Interviewer: The target is an OmpA-like domain-containing protein: MTVVLRQVQTVFAQQGAASLVAVDTEAGKITLKEGAFRRGSACVESEAKAAFAQVEERIAEYLQQNPAGRIYVEGHTDDKPVKAPVTDVRAFCTVYDDNITLSAARARQARLLLVGRSSPEAARRVIVAGYGDSQPLPGLAASDERNRRVEVRFVSGAQKP

The starting minibinder is: MIRRHRVRAFYLPGEVTVLVYDDRGNPLVPVLLFYVPPSELEEELKEFLRWKYGGEPEVIRLN

A model of the two together, with the target as the first chain:
């Protein structure tokens, strides 16, 4: 886990991608910030896609080498309600009429960035959760834009009894 | 007191989504997407809930 996250952190730093993604190697977490997605959309911006393309094979190797490991992709929003349904899936990479659906759709799109070089068995160990606005970041107002994020959590299987 | 609640999860075989609640009935995880075969779903869900909420979750299959 730590090795793959240090590699990812190094690659993202070299690309100057700090406005789009953050890596916390101690927490085992990659965060896709709001800027990683097109506005009001689950579509991932091309710069974020390019950044993840450079680490995708390393993620596949991590999953192969750690068969008990899981990756949980967790989507979040701020508390501002969706004003109108979004129905054009080609333009927005999903349909949605609430924050729960948008958060799940964004997490699913982020999952696709992680699994492209993985076997089907390894890809099945990458799970998606959508929380909408129910889990704001500690210390931030629920309306804070930084709550609009997708968190990618690398979890070892070492939690056995 | 609140830290000791049990997580309850309800799932239907063949569905990719799951309903998760705390012991007061509040929704905890509105949407979960699993990609494992149905025979593996219950164990994958328990593993997620142990990681996310701690303790031993109560997982209930809906028919």
């Amino acid at each position: 886990m730590t090795v793959v996250l240090r590699q990812v952190q190094t690659v993202f730093a070299q690309q100057g991608a700090a406005s789009l993604v953050a890596v916390d190697t101690e927490a085992g977490k990659i965060t896709l910030k709001e800027g990683a997605f097109r506005r009001g959309s689950a579509c991932v911006e091309s710069e974020a896609k390019a950044a993840f393309a450079q680490v995708e094979e390393r993620i596949a190797e991590y999953l192969q080498q750690n068969p008990a490991g899981r990756i949980y992709v967790e989507g979040h929003t701020d508390d501002k309600p969706v004003k109108a349904p979004v129905t054009d899936v080609r333009a927005f990479c999903t349909v949605y009429d609430d924050n729960i659906t948008l958060s799940a759709a964004r997490a699913r799109q982020a999952r696709l960035l992680l699994v492209g070089r993985s076997s089907p068995e390894a890809a099945r160990r990458v799970i998606v959760a959508g929380y909408g606005d129910s889990q704001p970041l500690p210390g931030l107002a629920a309306s804070d834009e930084r709550n609009r994020r997708v968190e990618v959590r690398f979890v070892s299987g070492a939690q056995k009894p | 007191m609140i830290r000791r609640h049990r997580v309850r999860a309800f799932y239907l075989p063949g569905e990719v989504t799951v309903l998760v609640y705390d012991d007061r009935g509040n929704p905890l995880v509105p949407v979960l997407l699993f990609y494992v075969p149905p025979s593996e779903l219950e164990e994958e869900l328990k593993e997620f809930l142990r990681w996310k909420y701690g303790g031993e979750p109560e997982v209930i299959r809906l028919n």

Designer: Every structure here, and every verdict on whether binding rises, falls or holds, is computed rather than measured.

Interviewer: Is the binder mutation F34N predicted to improve on the starting design?

Designer: No, it is a large predicted step backward. F34, on the binder's third strand, rests against target I127, and with asparagine there is no reliable bound pose. Losing that hydrophobic pairing is a plausible cause. The starting design remains our template.

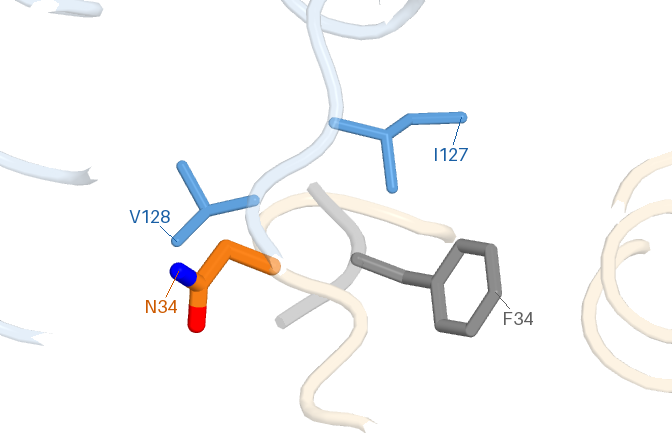
Binder F34N beside target I127 and V128, with the old side chain gray, the new one orange and target residues blue. Here and below, any dashes link polar atoms that lie close in one sampled model; some don't hold up in repeat predictions, and the text doesn't count them.

Interviewer: Does L33A leave binding unchanged?

Designer: No, predicted binding goes down. Binder L33 meets target V128 through both its side chain and a backbone hydrogen bond. Alanine keeps only the bond, which suggests that the side-chain packing matters too.

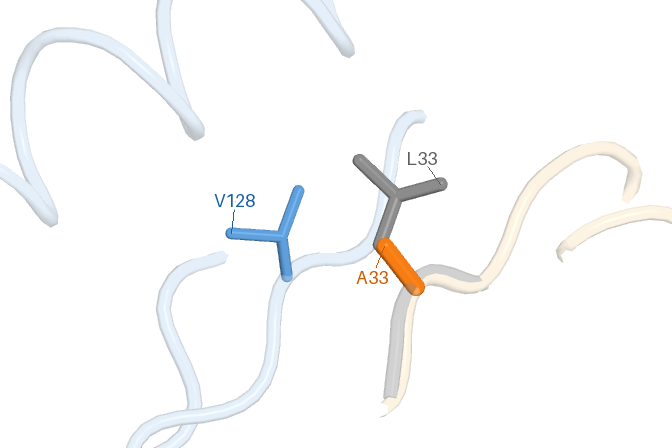
Binder L33A beside target V128.

Interviewer: What would you expect V29K, L32A and F34T to do together?

Designer: Probably weaken binding greatly. In the template, these binder residues lie against target Y131, A129 and I127, respectively. Each becomes smaller or more polar, and the variant cannot be placed with confidence. No single mutation can be blamed.

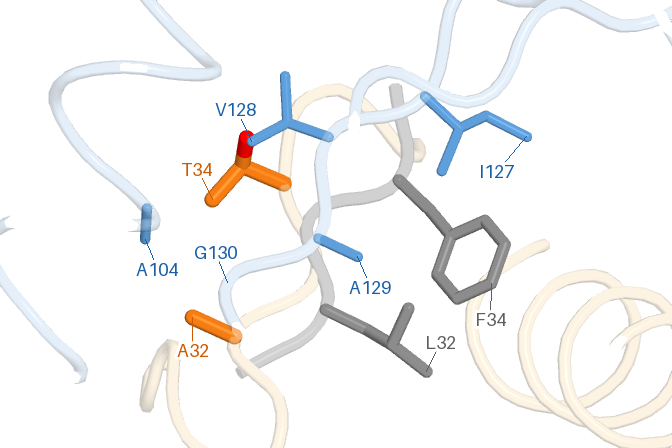
Binder L32A and F34T near target A104 and I127 through G130.

Interviewer: Is E47R predicted to beat the template?

Designer: Yes, it is a predicted improvement and becomes the template. On the binder's helix, E47 only grazes target Y72, whereas arginine lies against target R70. Both are positive, so the gain is surprising; packing between the long side chains may outweigh the repulsion.

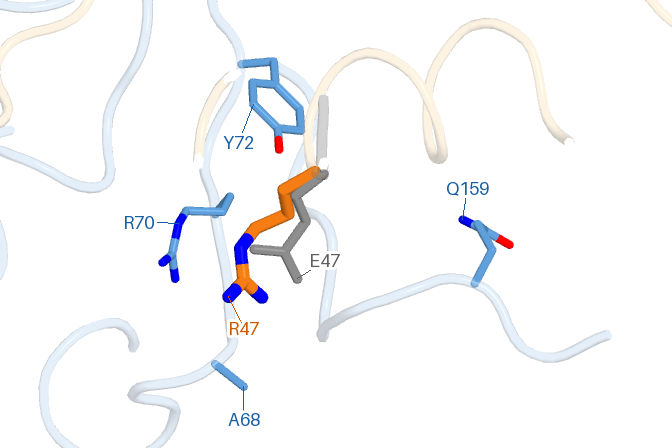
Binder E47R near target A68, R70 and Y72.

Interviewer: Do E44L, R47K and F48D leave binding where it is?

Designer: No, modelled binding falls sharply, with no dependable pose. The binder's helix gives up the E44 salt bridge to target R70, the arginine against that same residue, and the F48 ring against target Y72. Any of these could contribute.

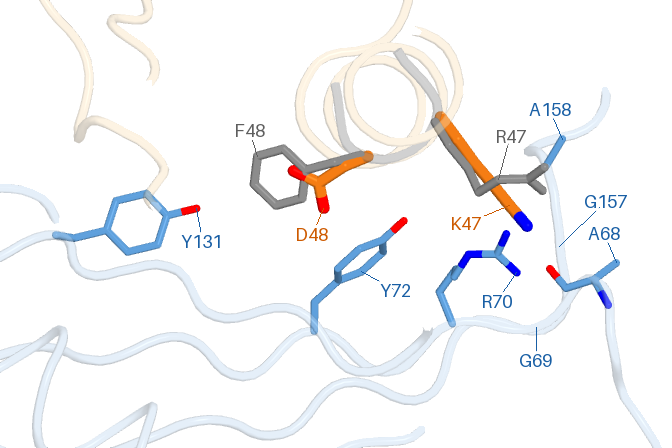
Binder R47K and F48D, overlaid on the template's pose, near target R70 and Y72.

Interviewer: What should L33P, P37G and E44D do to binding?

Designer: Probably weaken it severely; no convincing complex emerges. Proline lacks an amide hydrogen, so it may disrupt the pairing of binder position 33 with target V128. But aspartate also shortens the acid reaching target R70, and glycine may loosen a binder loop that skims target R124.

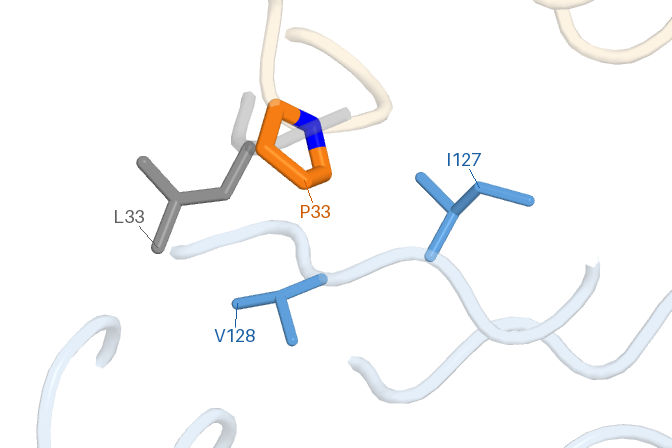
Binder L33P, overlaid on the template's pose, beside target I127 and V128.

Interviewer: Does the round with L28Y, F34D and V36L come out ahead?

Designer: No, it is a predicted step backward. Binder position 28 loses its light touch on the target loop around Y131, and D34 leaves target I127. Binder L36 and E40 now engage target R124 in place of binder Y35, but the backbone bond from L33 to target V128 disappears. The new contacts apparently cannot make up for the loosened strand.

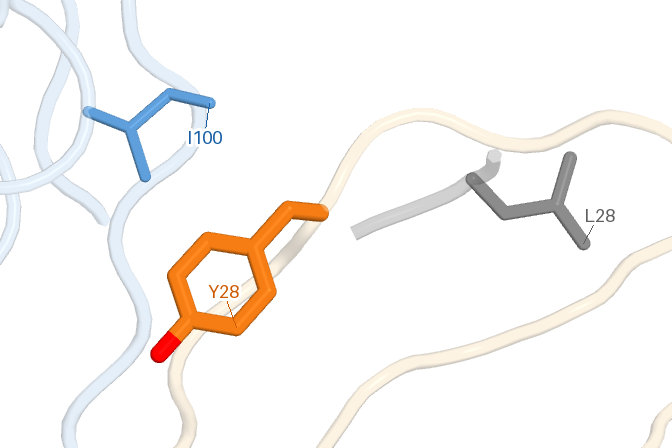
Binder L28Y near target I100, with the template overlaid on the new pose.

Interviewer: Is binding the same with E44Y?

Designer: No, predicted binding drops steeply, and the pose becomes uncertain. Tyrosine is bulky and uncharged, so it cannot keep the salt bridge from the binder's helix to target R70. As a lone mutation, it points to a need for that acid, or to little room for a ring.

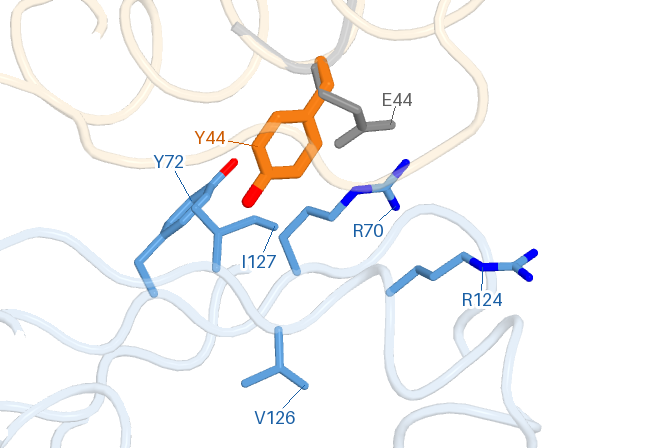
Binder E44Y, overlaid on the template's pose, near target R70, Y72 and I127.

Interviewer: What do you expect from W51L?

Designer: Probably much weaker binding. From the binder's helix, W51 spreads across target Y72, E74, R153 and V155. Leucine still reaches Y72 and V155 but misses the charged pair. Being hydrophobic seems insufficient here without tryptophan's breadth.

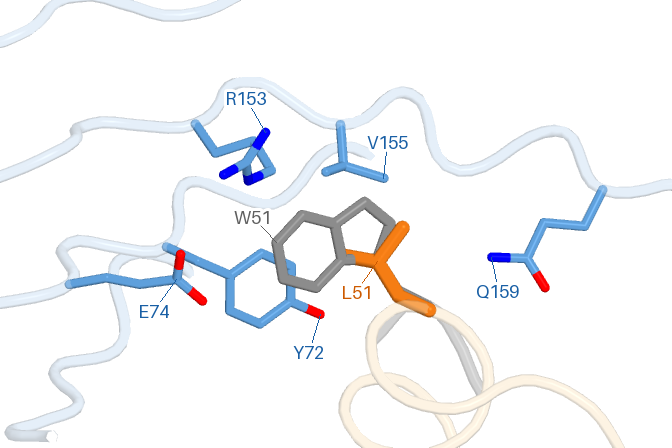
Binder W51L against target Y72, E74, R153 and V155.

Interviewer: Are L28P, F48R and W51E together an improvement?

Designer: No, they are a major predicted setback, leaving no trustworthy pose. Charged side chains replace both binder rings that meet target Y72, while proline constrains the binder loop near target Y131. Losing the rings is a likely cause, though this round does not isolate it.

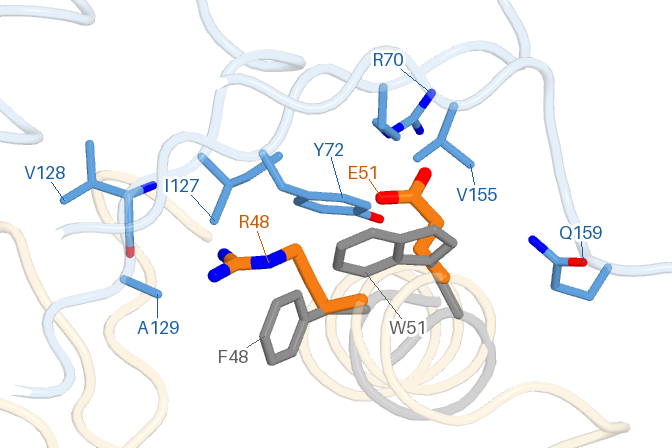
Binder W51E and F48R, overlaid on the template's pose, near target Y72, I127 and V155.

Interviewer: Does L32Y leave binding unchanged?

Designer: No, predicted binding rises greatly, and this becomes the template. Binder L32 sits against target A129; tyrosine instead reaches target A104 and V128 and forms a backbone bond with V128. The backbone bond to target G130 passes from binder V31 to P30, and binder E15 gains a salt bridge to target R108. The benefit may come from this whole rearrangement.

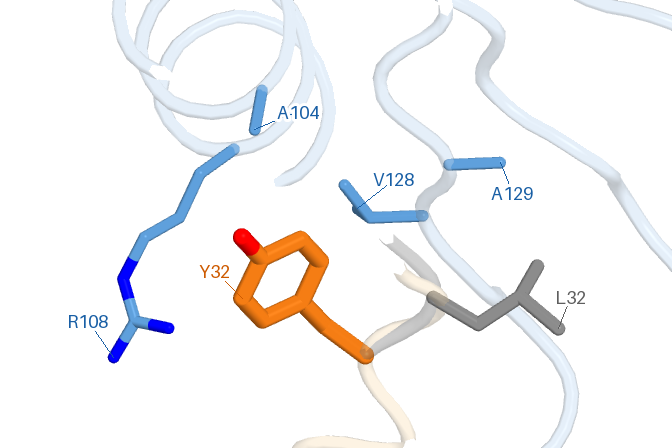
Binder L32Y among target A104, R108, V128 and A129.

Interviewer: What, if anything, would Y21F do?

Designer: Probably weaken binding a great deal. On the binder's second strand, neither residue holds a lasting contact with the target, yet the pose moves. Binder E15 loses target R108, and binder P30 loses its bond to target G130. The contacts do not explain why removing a hydroxyl does this.

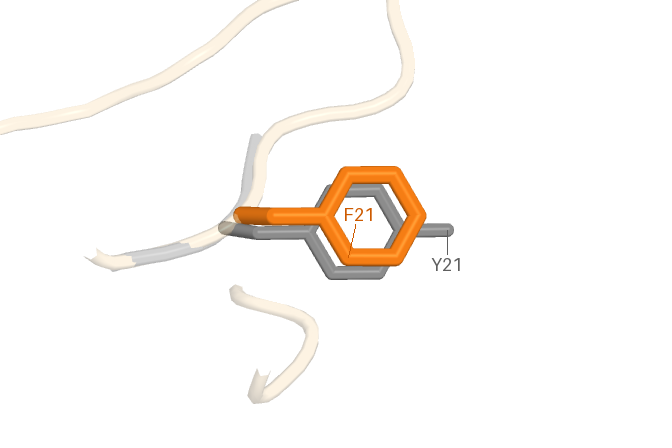
Binder Y21F, with the template overlaid on the new pose.

Interviewer: Are L19E, Y32L and E43R predicted to improve on the template?

Designer: Yes, the prediction improves, and all three carry forward. The pose shifts: restored binder L32 returns to target A129, and binder V31 regains target A104 and G130, while the E15 bridge to target R108 survives. Binder E19, like the leucine before it, stays off the interface, and R43 on the helix brings another positive charge near target R70. These contacts offer no clear reason for the gain.

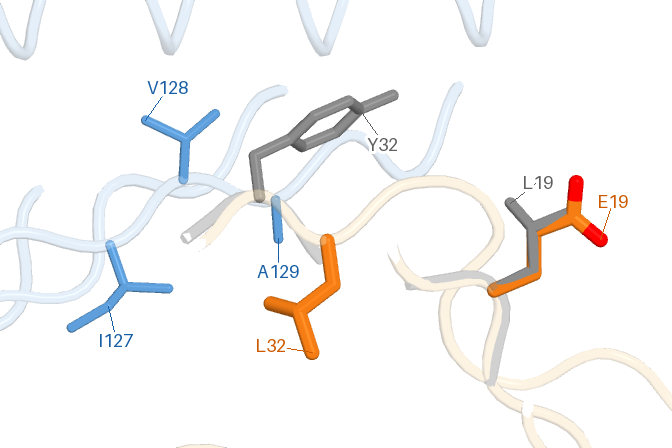
Binder Y32L and L19E with target I127, V128 and A129, the template overlaid on the new pose.

Interviewer: Does binding hold steady with L33E?

Designer: Yes, it is predicted to be about the same, so the template stays. Glutamate keeps the backbone bond and packing with target V128 and adds a salt bridge to target R108. However, binder E15 loses that arginine and binder L32 loses target A129, so gains and losses may cancel.

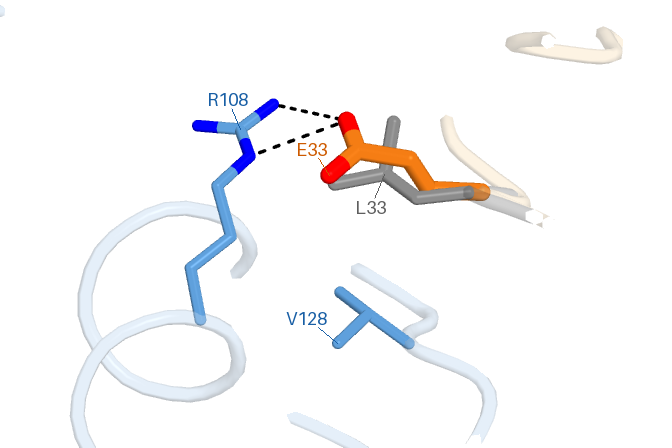
Binder L33E beside target R108 and V128.

Interviewer: What would you expect of E15K, L28I and R50Q?

Designer: Probably far weaker binding. Reversing the charge at binder position 15 removes the bridge to target R108. Binder I28 gains a backbone hydrogen bond to target Q135, while helix position 50 stays out of contact. The pose also slides, taking binder P30 off target I100 and Y131, and binder V31 off target A104. Each mutation's share is unknown.

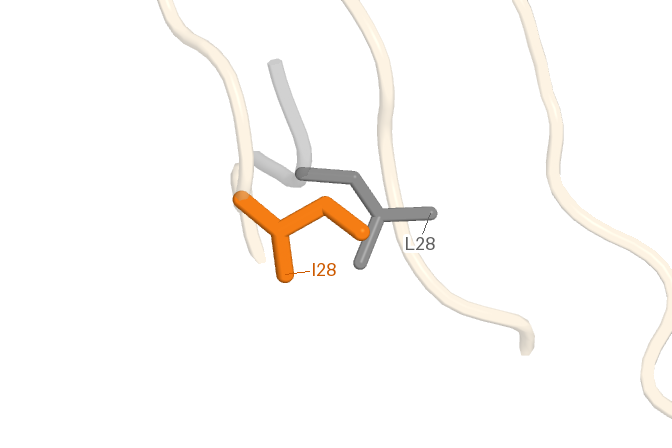
Binder L28I, with the template overlaid on the new pose.

Interviewer: Is L33D an improvement on the template?

Designer: No, it is predicted to be roughly equal, and leucine stays. Aspartate keeps the backbone bond and packing with target V128, and bridges to target R108 as binder E15 lets go. That looks like one salt bridge traded for another.

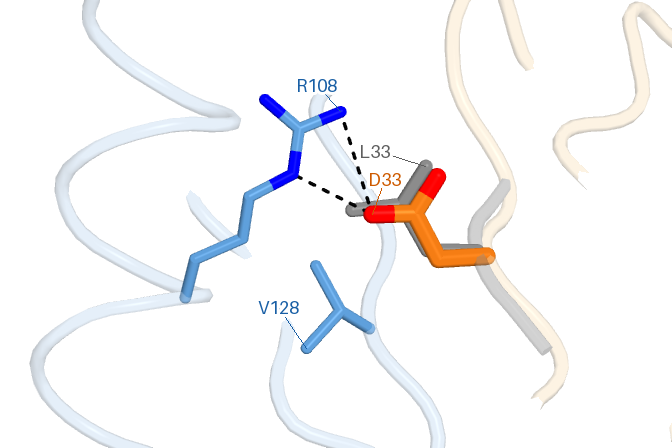
Binder L33D beside target R108 and V128.

Interviewer: Which design is best overall?

Designer: The one carrying L19E, E43R and E47R, which has a confidently modelled interface and is predicted to bind far better than the start: MIRRHRVRAFYLPGEVTVEVYDDRGNPLVPVLLFYVPPSELERELKRFLRWKYGGEPEVIRLN

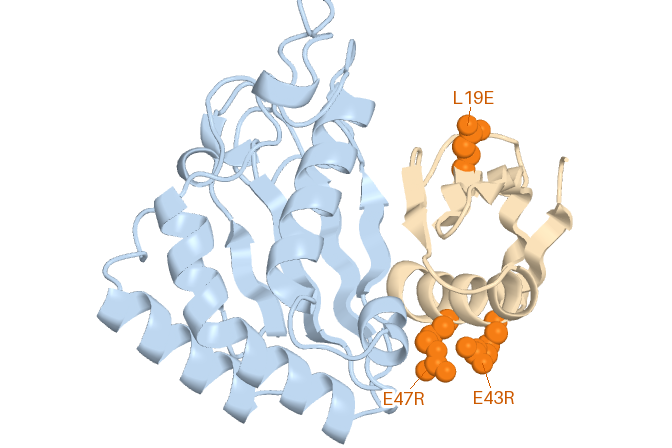
The final complex, with the target pale blue, the binder pale orange and the L19E, E43R and E47R side chains as orange spheres.

Interviewer: So what does this target want from a binder?

Designer: The predictions favor a binder strand whose positions 31 and 33 pair with the backbone of target G130 and V128. Around those bonds, they favor hydrophobic side chains at binder positions 29 through 32 and 34, covering target Y131, I100, A104, A129 and I127. Binder position 32 accepts leucine or tyrosine, and 33 accepts leucine or an acid that still touches target V128. An acid at binder position 15 or 33 can serve target R108.

On the binder's helix, they favor glutamate at 44 and arginine at 47 beside target R70, and a broad tryptophan at 51, with F48 retained against target Y72 and K52 against target E74. They disfavor alanine at binder position 33, asparagine at 34, and combinations that put proline in the pairing strand or charges in place of the helix's rings. They also favor keeping binder Y21, although it makes no lasting contact with the target.